The target was a protein-tyrosine-phosphatase from Pseudomonadota.

Target sequence: MKLRILTVCTGNICRSPVAAALLRALRPDAVLASAGLAAEPGRSADPLTAEVALGLGIDLSGHRARRFSAAMGRETDLILAMAPRHCEDIVRIAPELTGRTFLLDHWCGAIGIPDPYGKPRACHESVVDAILRATESWAERL

Starting minibinder sequence: RRRRRRRVRWLELLVRVAEKHGPSYARQLLIRIRRVRKEFEDDDDDDEEFERIFDRMERKLLKIIQ

Backbone model:
């Protein structure tokens, strides 16, 4: 049975789509999806984030933002949130998800992945690098 | 140059994935790696270090495919 993983951030246009795509490539035997706690459904990935991801060969052009729900969490074996506040919000929305909710960078210091939205390209690159390192750490342990 | 190094590092990670996932994955990755290698050659940034890394990655994948 395939491991089901959900990556979660705020808007589901910068961090969590990249995390899902990278972890999907590292774990082709898992099912990856993403969502955002305050996402506007249907929005495309952030253009600057998408450009940086494409430089790795990750195509986000088909991504459409989804709003996180408790039902999504219940259908998932592992929830990987970008920041500590996301974990708090997930648990507040659906306390039953507490035991399956972790930071993406759990194995990398657990300080959270900063939000690059509205920031210069260098910030998006730094964030994508942090996400890559964090997803690699999970892929090695799952 | 920094973008290229990041892309090569990512491909090296995928080669490690191929070691766990068998010949079908390795064949698809090899096609992708050869395409990226061609792009590096066409962009006039044909670094000897990158060429050595590409050689190593292709050798590992071909061994899996056999």
């Amino acid at each position: 049975m395939k491991l089901r993983i959900l990556t979660v951030c705020t808007g589901n246009i910068c961090r969590s789509p990249v995390a899902a795509a990278l972890l999907r490539a590292l774990r082709p035997d898992a099912v990856l999806a993403s969502a955002g706690l305050a996402a506007e459904p249907g929005r495309s990935a952030d253009p600057l984030t998408a450009e940086v991801a494409l430089g790795l060969g990750i195509d986000l052009s088909g991504h459409r933002a989804r709003r996180f729900s408790a039902a999504m969490g219940r259908e998932t074996d592992l929830i990987l949130a970008m920041a500590p506040r996301h974990c708090e919000d997930i648990v507040r929305i659906a306390p039953e998800l507490t035991g399956r909710t972790f930071l993406l960078d759990h194995w990398c210091g657990a300080i959270g992945i900063p939000d690059p939205y509205g920031k210069p390209r260098a910030c998006h690159e730094s964030v994508v690098d942090a996400i890559l390192r964090a997803t690699e750490s999970w892929a090695e342990r799952l | 140059r920094r973008r290229r190094r990041r892309r090569v590092r990512w491909l090296e990670l995928l080669v490690r994935v191929a070691e766990k996932h068998g010949p079908s994955y390795a064949r698809q990755l090899l096609i992708r790696i050869r395409r990226v290698r061609k792009e590096f050659e066409d962009d006039d940034d044909d670094d000897e270090e990158f060429e050595r890394i590409f050689d190593r990655m292709e050798r590992k994948l071909l061994k899996i495919i056999q």

Every structure and binding outcome described here came from computation, and none was measured in an experiment.

The first variant, W10I in the binder's first helix, was predicted to weaken binding. It exchanged a broad aromatic ring for a smaller, branched side chain. Neither the starting design nor the variant could be placed reliably on the target, so no contacts could explain the difference. The starting design remained the parent.

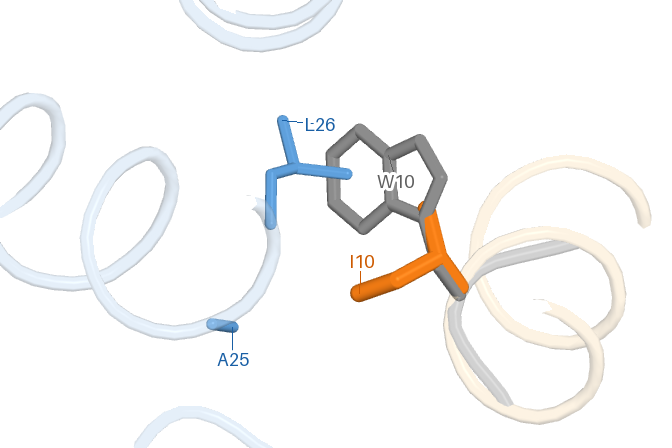
W10I near target A25 and L26, with the old binder laid onto the new pose, the old side chain gray, the new one orange and target residues blue. Only one of the repeated predictions is pictured each time, with dashes for its possible hydrogen bonds; the text goes by what most predictions agree on, which may be fewer bonds.

R3H+R6E+R16N also weakened predicted binding and was dropped. These replacements removed positive charge from the first helix and added an acid. With the binding arrangement still uncertain, the loss could not be traced to any contact or single replacement.

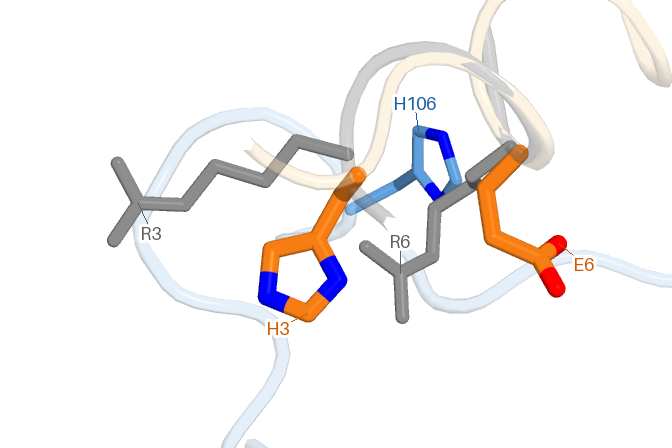
R6E and R3H with target H106, the old binder laid onto the new pose.

E39H, in the second helix, was predicted to strengthen binding greatly, and this variant became the parent. The binder now had a defined position on the target, yet H39 itself made no consistent contact there. Removing a negative charge just ahead of the binder's very acidic stretch may have helped, but the contacts did not explain the gain.

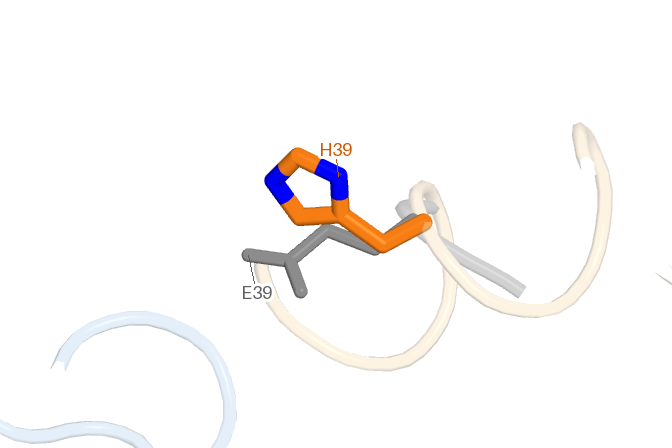
E39H, with the old binder laid onto the new pose and no target residue close enough to draw.

With W10F, binding was predicted to strengthen again. W10 had rested against target L22, A25, L26, L56 and L132 and formed a hydrogen bond to the backbone of L56. F10 kept the leucine contacts but gave up A25 and the hydrogen bond, and binder Y25 also stopped packing against target A25. A compact, wholly nonpolar ring probably suited this leucine-rich patch better than tryptophan. Hydrophobicity alone seemed insufficient, given the earlier isoleucine result, although that came from a different parent. F10 was carried forward.

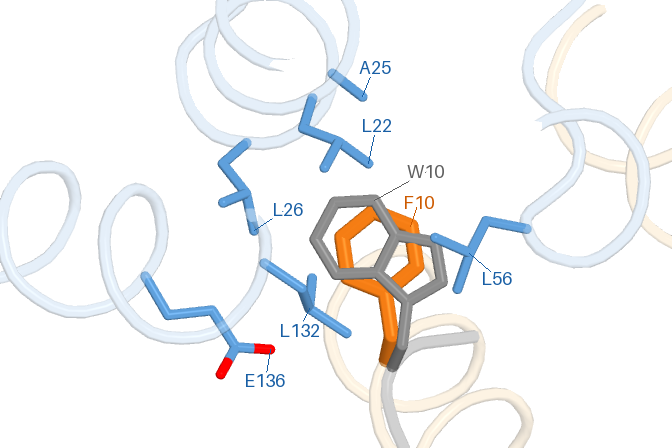
W10F among target L22, A25, L26, L56, L132 and E136.

L14I+Y25M+R35I sharply weakened predicted binding. In the parent, L14 lay against target A25 and L26, Y25 hydrogen-bonded to the backbone of target A25 and leaned on target P28, and R35 only grazed target D59. The variant had no dependable placement and was discarded. Altered branching at position 14 or loss of the tyrosine hydroxyl could have mattered, but the effects could not be separated.

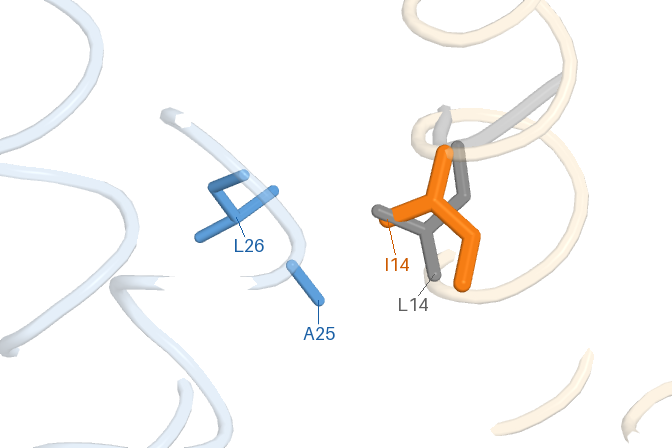
L14I beside target A25 and L26.

A large drop in predicted binding also followed H21F, so the parent stood. H21, in the loop between the first two helices, had sat against target P28, whereas with F21 the complex became uncertain. Phenylalanine can stack on proline, so the loss suggested that this loop position depended on histidine's smaller size or polar ring.

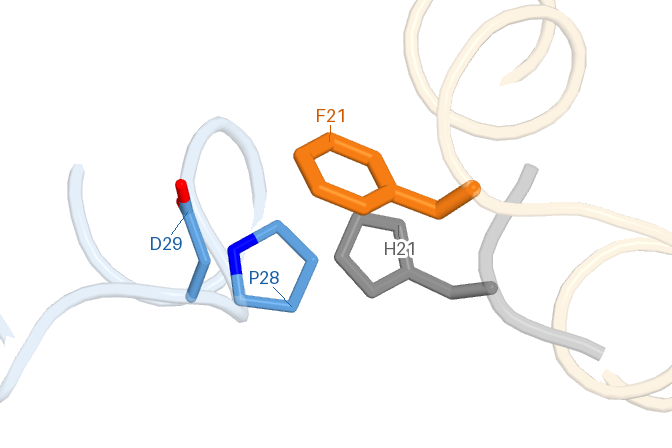
H21F near target P28 and D29.

V36A left predicted binding about the same and was not kept. V36, in the second helix, had packed against target G55, while the shorter A36 merely brushed target L54, G55, L56 and G57. Binder R35 and H39 picked up target L54, and binder R7 gained a hydrogen bond to the backbone of target E125. Meanwhile, binder R3 and R6 lost their salt bridges to target E125 and D129, respectively, and binder L13 left target E136. These gains and losses may have offset each other.

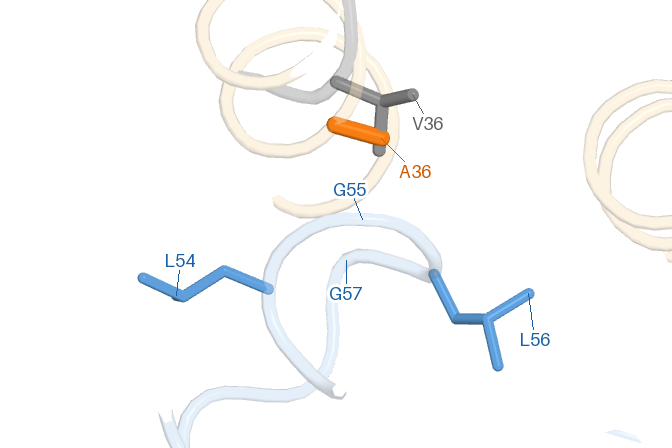
V36A beside target L54, G55, L56 and G57.

R7Y made no appreciable difference to predicted binding, and the parent was retained. R7, in the first helix, had touched target L56 and formed a salt bridge with target E125. Y7 gave up that charge pair and spread its ring over target G55, L56 and L132, while binder L13 lost contact with target E136. Broader nonpolar packing apparently just compensated.

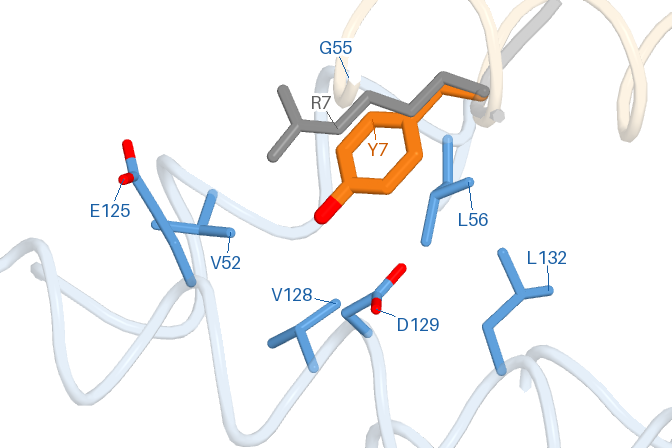
R7Y with target G55, L56, E125, D129 and L132.

V17E was predicted to weaken binding severely and was set aside. V17, late in the first helix, had rested on target P28, but the variant no longer settled into a clear position. A carboxylate beside a nonpolar proline ring would probably have shed water without finding a compensating partner.

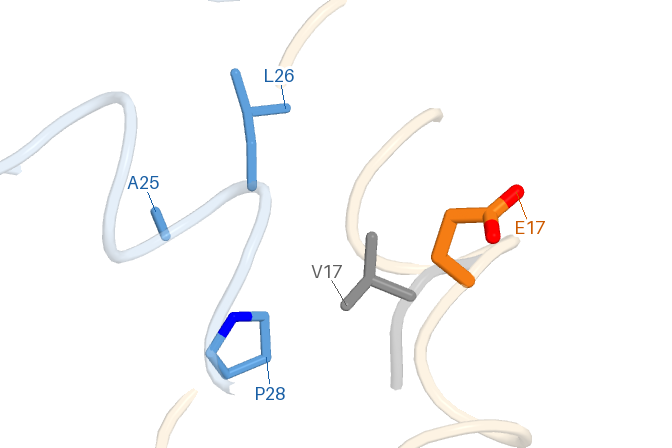
V17E near target A25, L26 and P28.

For Y25W, the prediction was likewise much weaker binding. Y25, early in the second helix, had combined packing on target P28 with a hydrogen bond to the backbone of target A25. W25 left the binder without a reliable placement and was not adopted. Tryptophan is bulkier and, like the methionine tried earlier, lacks a hydroxyl, which suggested that tyrosine's shape and polar tip both mattered.

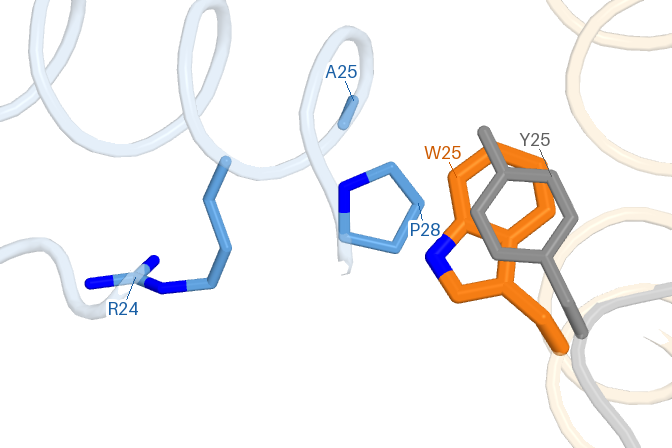
Y25W near target R24, A25 and P28.

R7Y+L13K+V17I was predicted to strengthen binding and became the new parent. Y7 again traded the salt bridge with target E125 for packing on target G55, L56 and L132, this time also hydrogen-bonding to target D129. L13 had lain against target L26 and E136; K13 kept L26 and formed a salt bridge with E136, a natural pairing at the edge of a hydrophobic patch. I17 retained valine's contact with target P28 and reached target L26, and binder F40 came to rest on target G55. Since R7Y alone had been neutral, the gain probably involved K13, I17 or the combination.

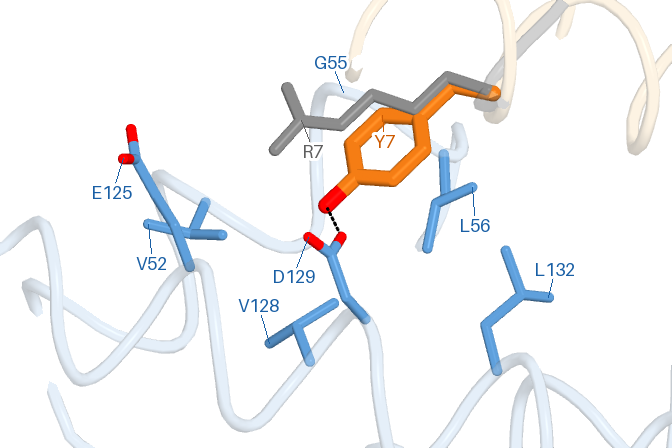
R7Y, from the combined variant, with target G55, L56, E125, D129 and L132.

Predicted binding fell steeply with L14F+R32K+F40P, which was rejected. The parent's L14 had packed on target A25 and L26, R32 had lain along target G57 and hydrogen-bonded to its backbone, and F40 had touched target G55. The variant's placement was unresolved. A bulky ring at position 14 could have crowded the interface, and proline could have disrupted the second helix, but no replacement was tested alone.

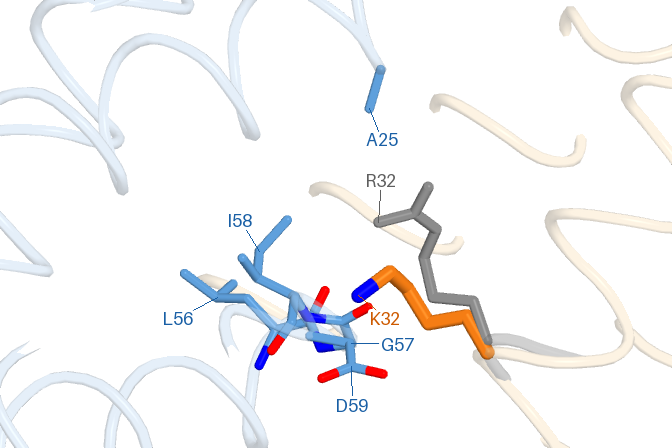
R32K near target L56, G57, I58 and D59, with the variant laid onto the earlier design's pose.

I17F was predicted to weaken binding substantially, so I17 stayed. Isoleucine had bridged target L26 and P28, whereas F17 touched only L26. Together with the glutamate result, this suggested that the site needed a modest, branched hydrophobic side chain, and that a rigid ring fitted poorly.

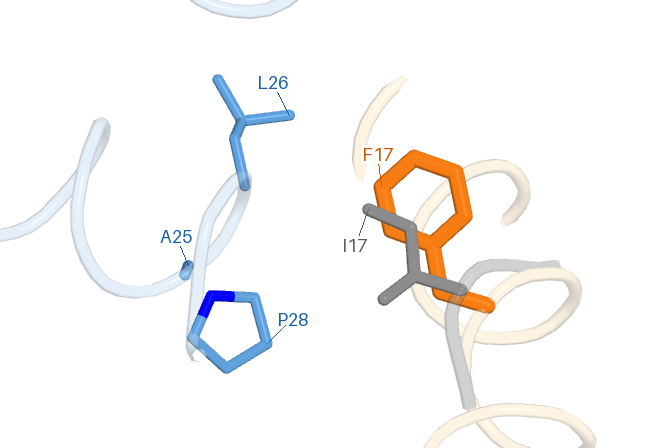
I17F beside target A25, L26 and P28.

R32M strengthened predicted binding and was carried into the parent. M32 preserved arginine's packing against target G57 but could not make its backbone hydrogen bond. Binder R35 took over that bond and also packed on G57, while binder F40 lost target G55. Methionine may have covered the exposed glycine well while easing the crowding of positive charges around R35.

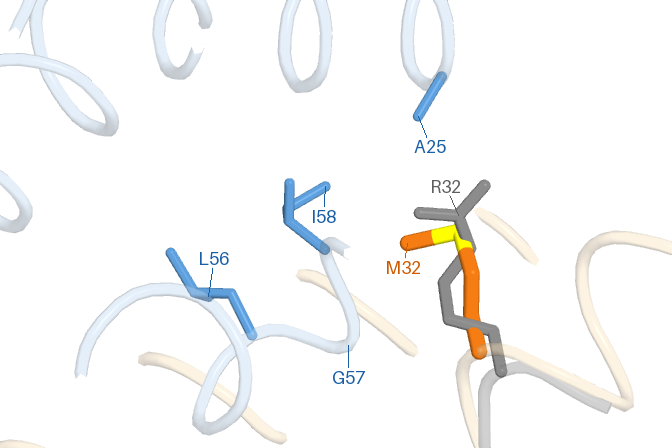
R32M near target A25, L56, G57 and I58.

Predicted binding was essentially unchanged by Q28E, which was not retained. Q28, in the second helix, had no persistent target contact, whereas E28 formed a salt bridge with target R24. Binder Y25 regained packing on target A25, and binder F40 on target G55. These additions brought no clear benefit, perhaps because an exposed charge pair competes with water.

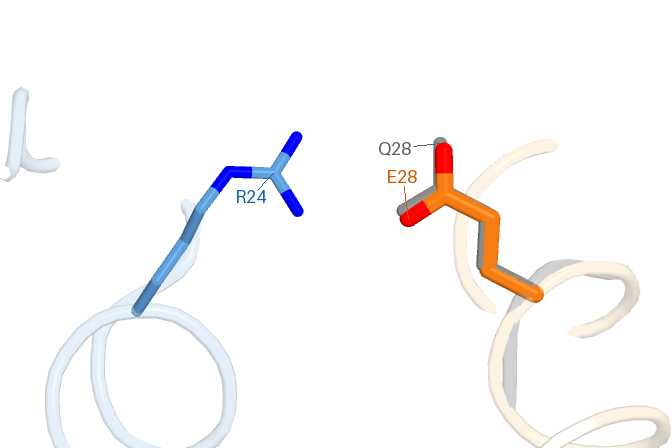
Q28E with target R24.

D44G had little effect on predicted binding, and the parent stayed as it was. Neither aspartate nor glycine at this loop position engaged the target consistently, which fitted the neutral result.

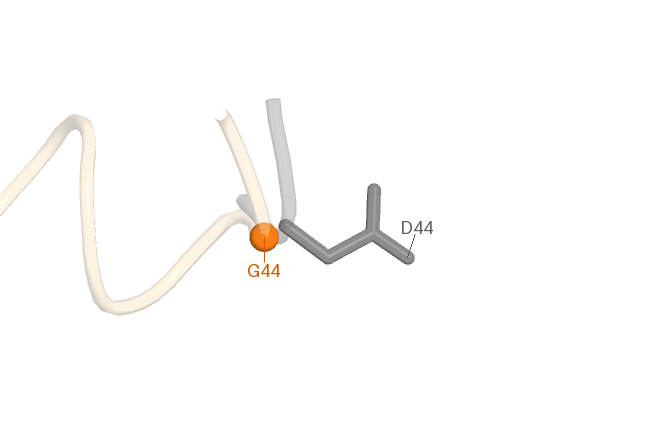
D44G, with no target residue close enough to draw.

L14E caused a major weakening of predicted binding and was discarded. L14 had covered target A25 and L26, and with E14 the binder lost its well-defined position. Burying a charge against these nonpolar residues was probably costly. Isoleucine and phenylalanine had also appeared here in much weaker variants, though alongside other replacements.

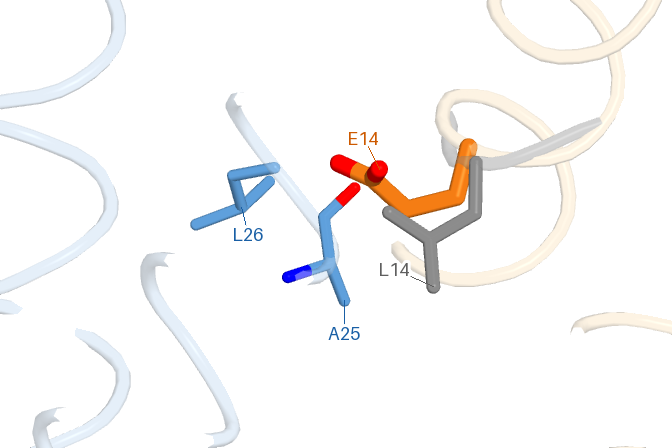
L14E near target A25 and L26, with the variant laid onto the earlier design's pose.

Q28E+F40M+D42E was predicted to bind about as well as the parent, which was kept. None of these second-helix positions held a steady target contact before or after replacement. Even the salt bridge from E28 to target R24 did not recur, suggesting that it was marginal.

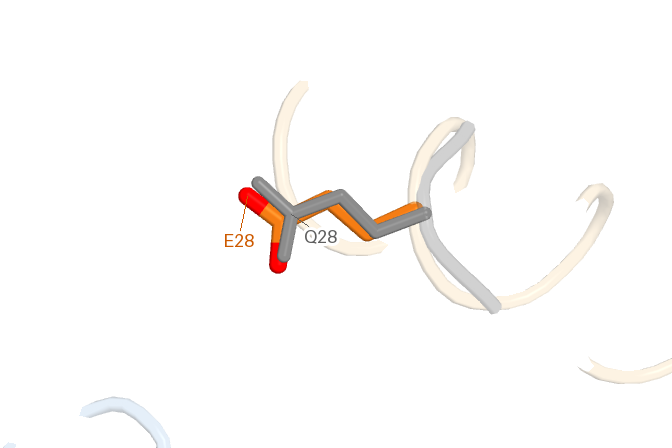
Q28E, from the combined variant, with no target residue close enough to draw.

The best design overall carried R7Y+W10F+L13K+V17I+R32M+E39H. It was predicted to bind far more strongly than the starting design, with a confidently modelled interface.

Final sequence: RRRRRRYVRFLEKLVRIAEKHGPSYARQLLIMIRRVRKHFEDDDDDDEEFERIFDRMERKLLKIIQ

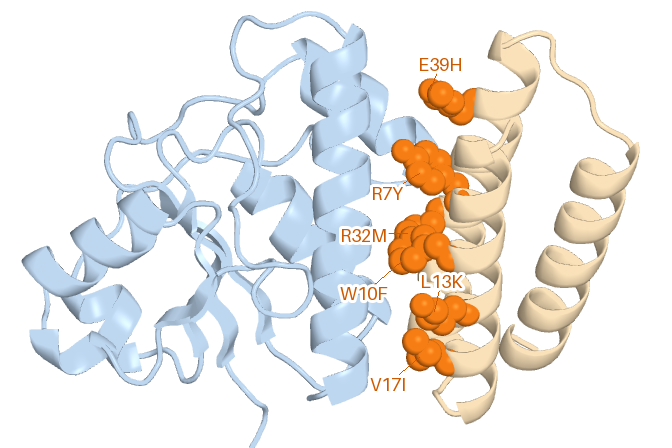
The final complex, with the target pale blue, the binder pale orange and side chains that differ from the start as orange spheres.

The predictions favored a closely fitted nonpolar center. Binder F10 supplied a compact aromatic ring against target L22, L26, L56 and L132, with Y7 adding packing and a hydrogen bond to target D129. Binder L14 covered target A25 and L26, and I17 bridged target L26 and P28. Histidine at binder position 21 and tyrosine at 25 were preferred around target P28, with Y25 also bonding to the backbone of target A25.

At the rim, positive side chains met the target's acids: binder R3 paired with E125 and D129, R6 with D129, K13 with E136 and R35 with D59. Along the target stretch from L54 to G57, the models favored methionine at binder position 32 and histidine over glutamate at 39, which in the final complex packed on target L54 and G55. Position 36 accepted valine or alanine, and the replacements tried at 28, 42 and 44 mattered little. The predictions argued against acids at binder positions 14 and 17, phenylalanine at 17 or 21, and tryptophan at 25.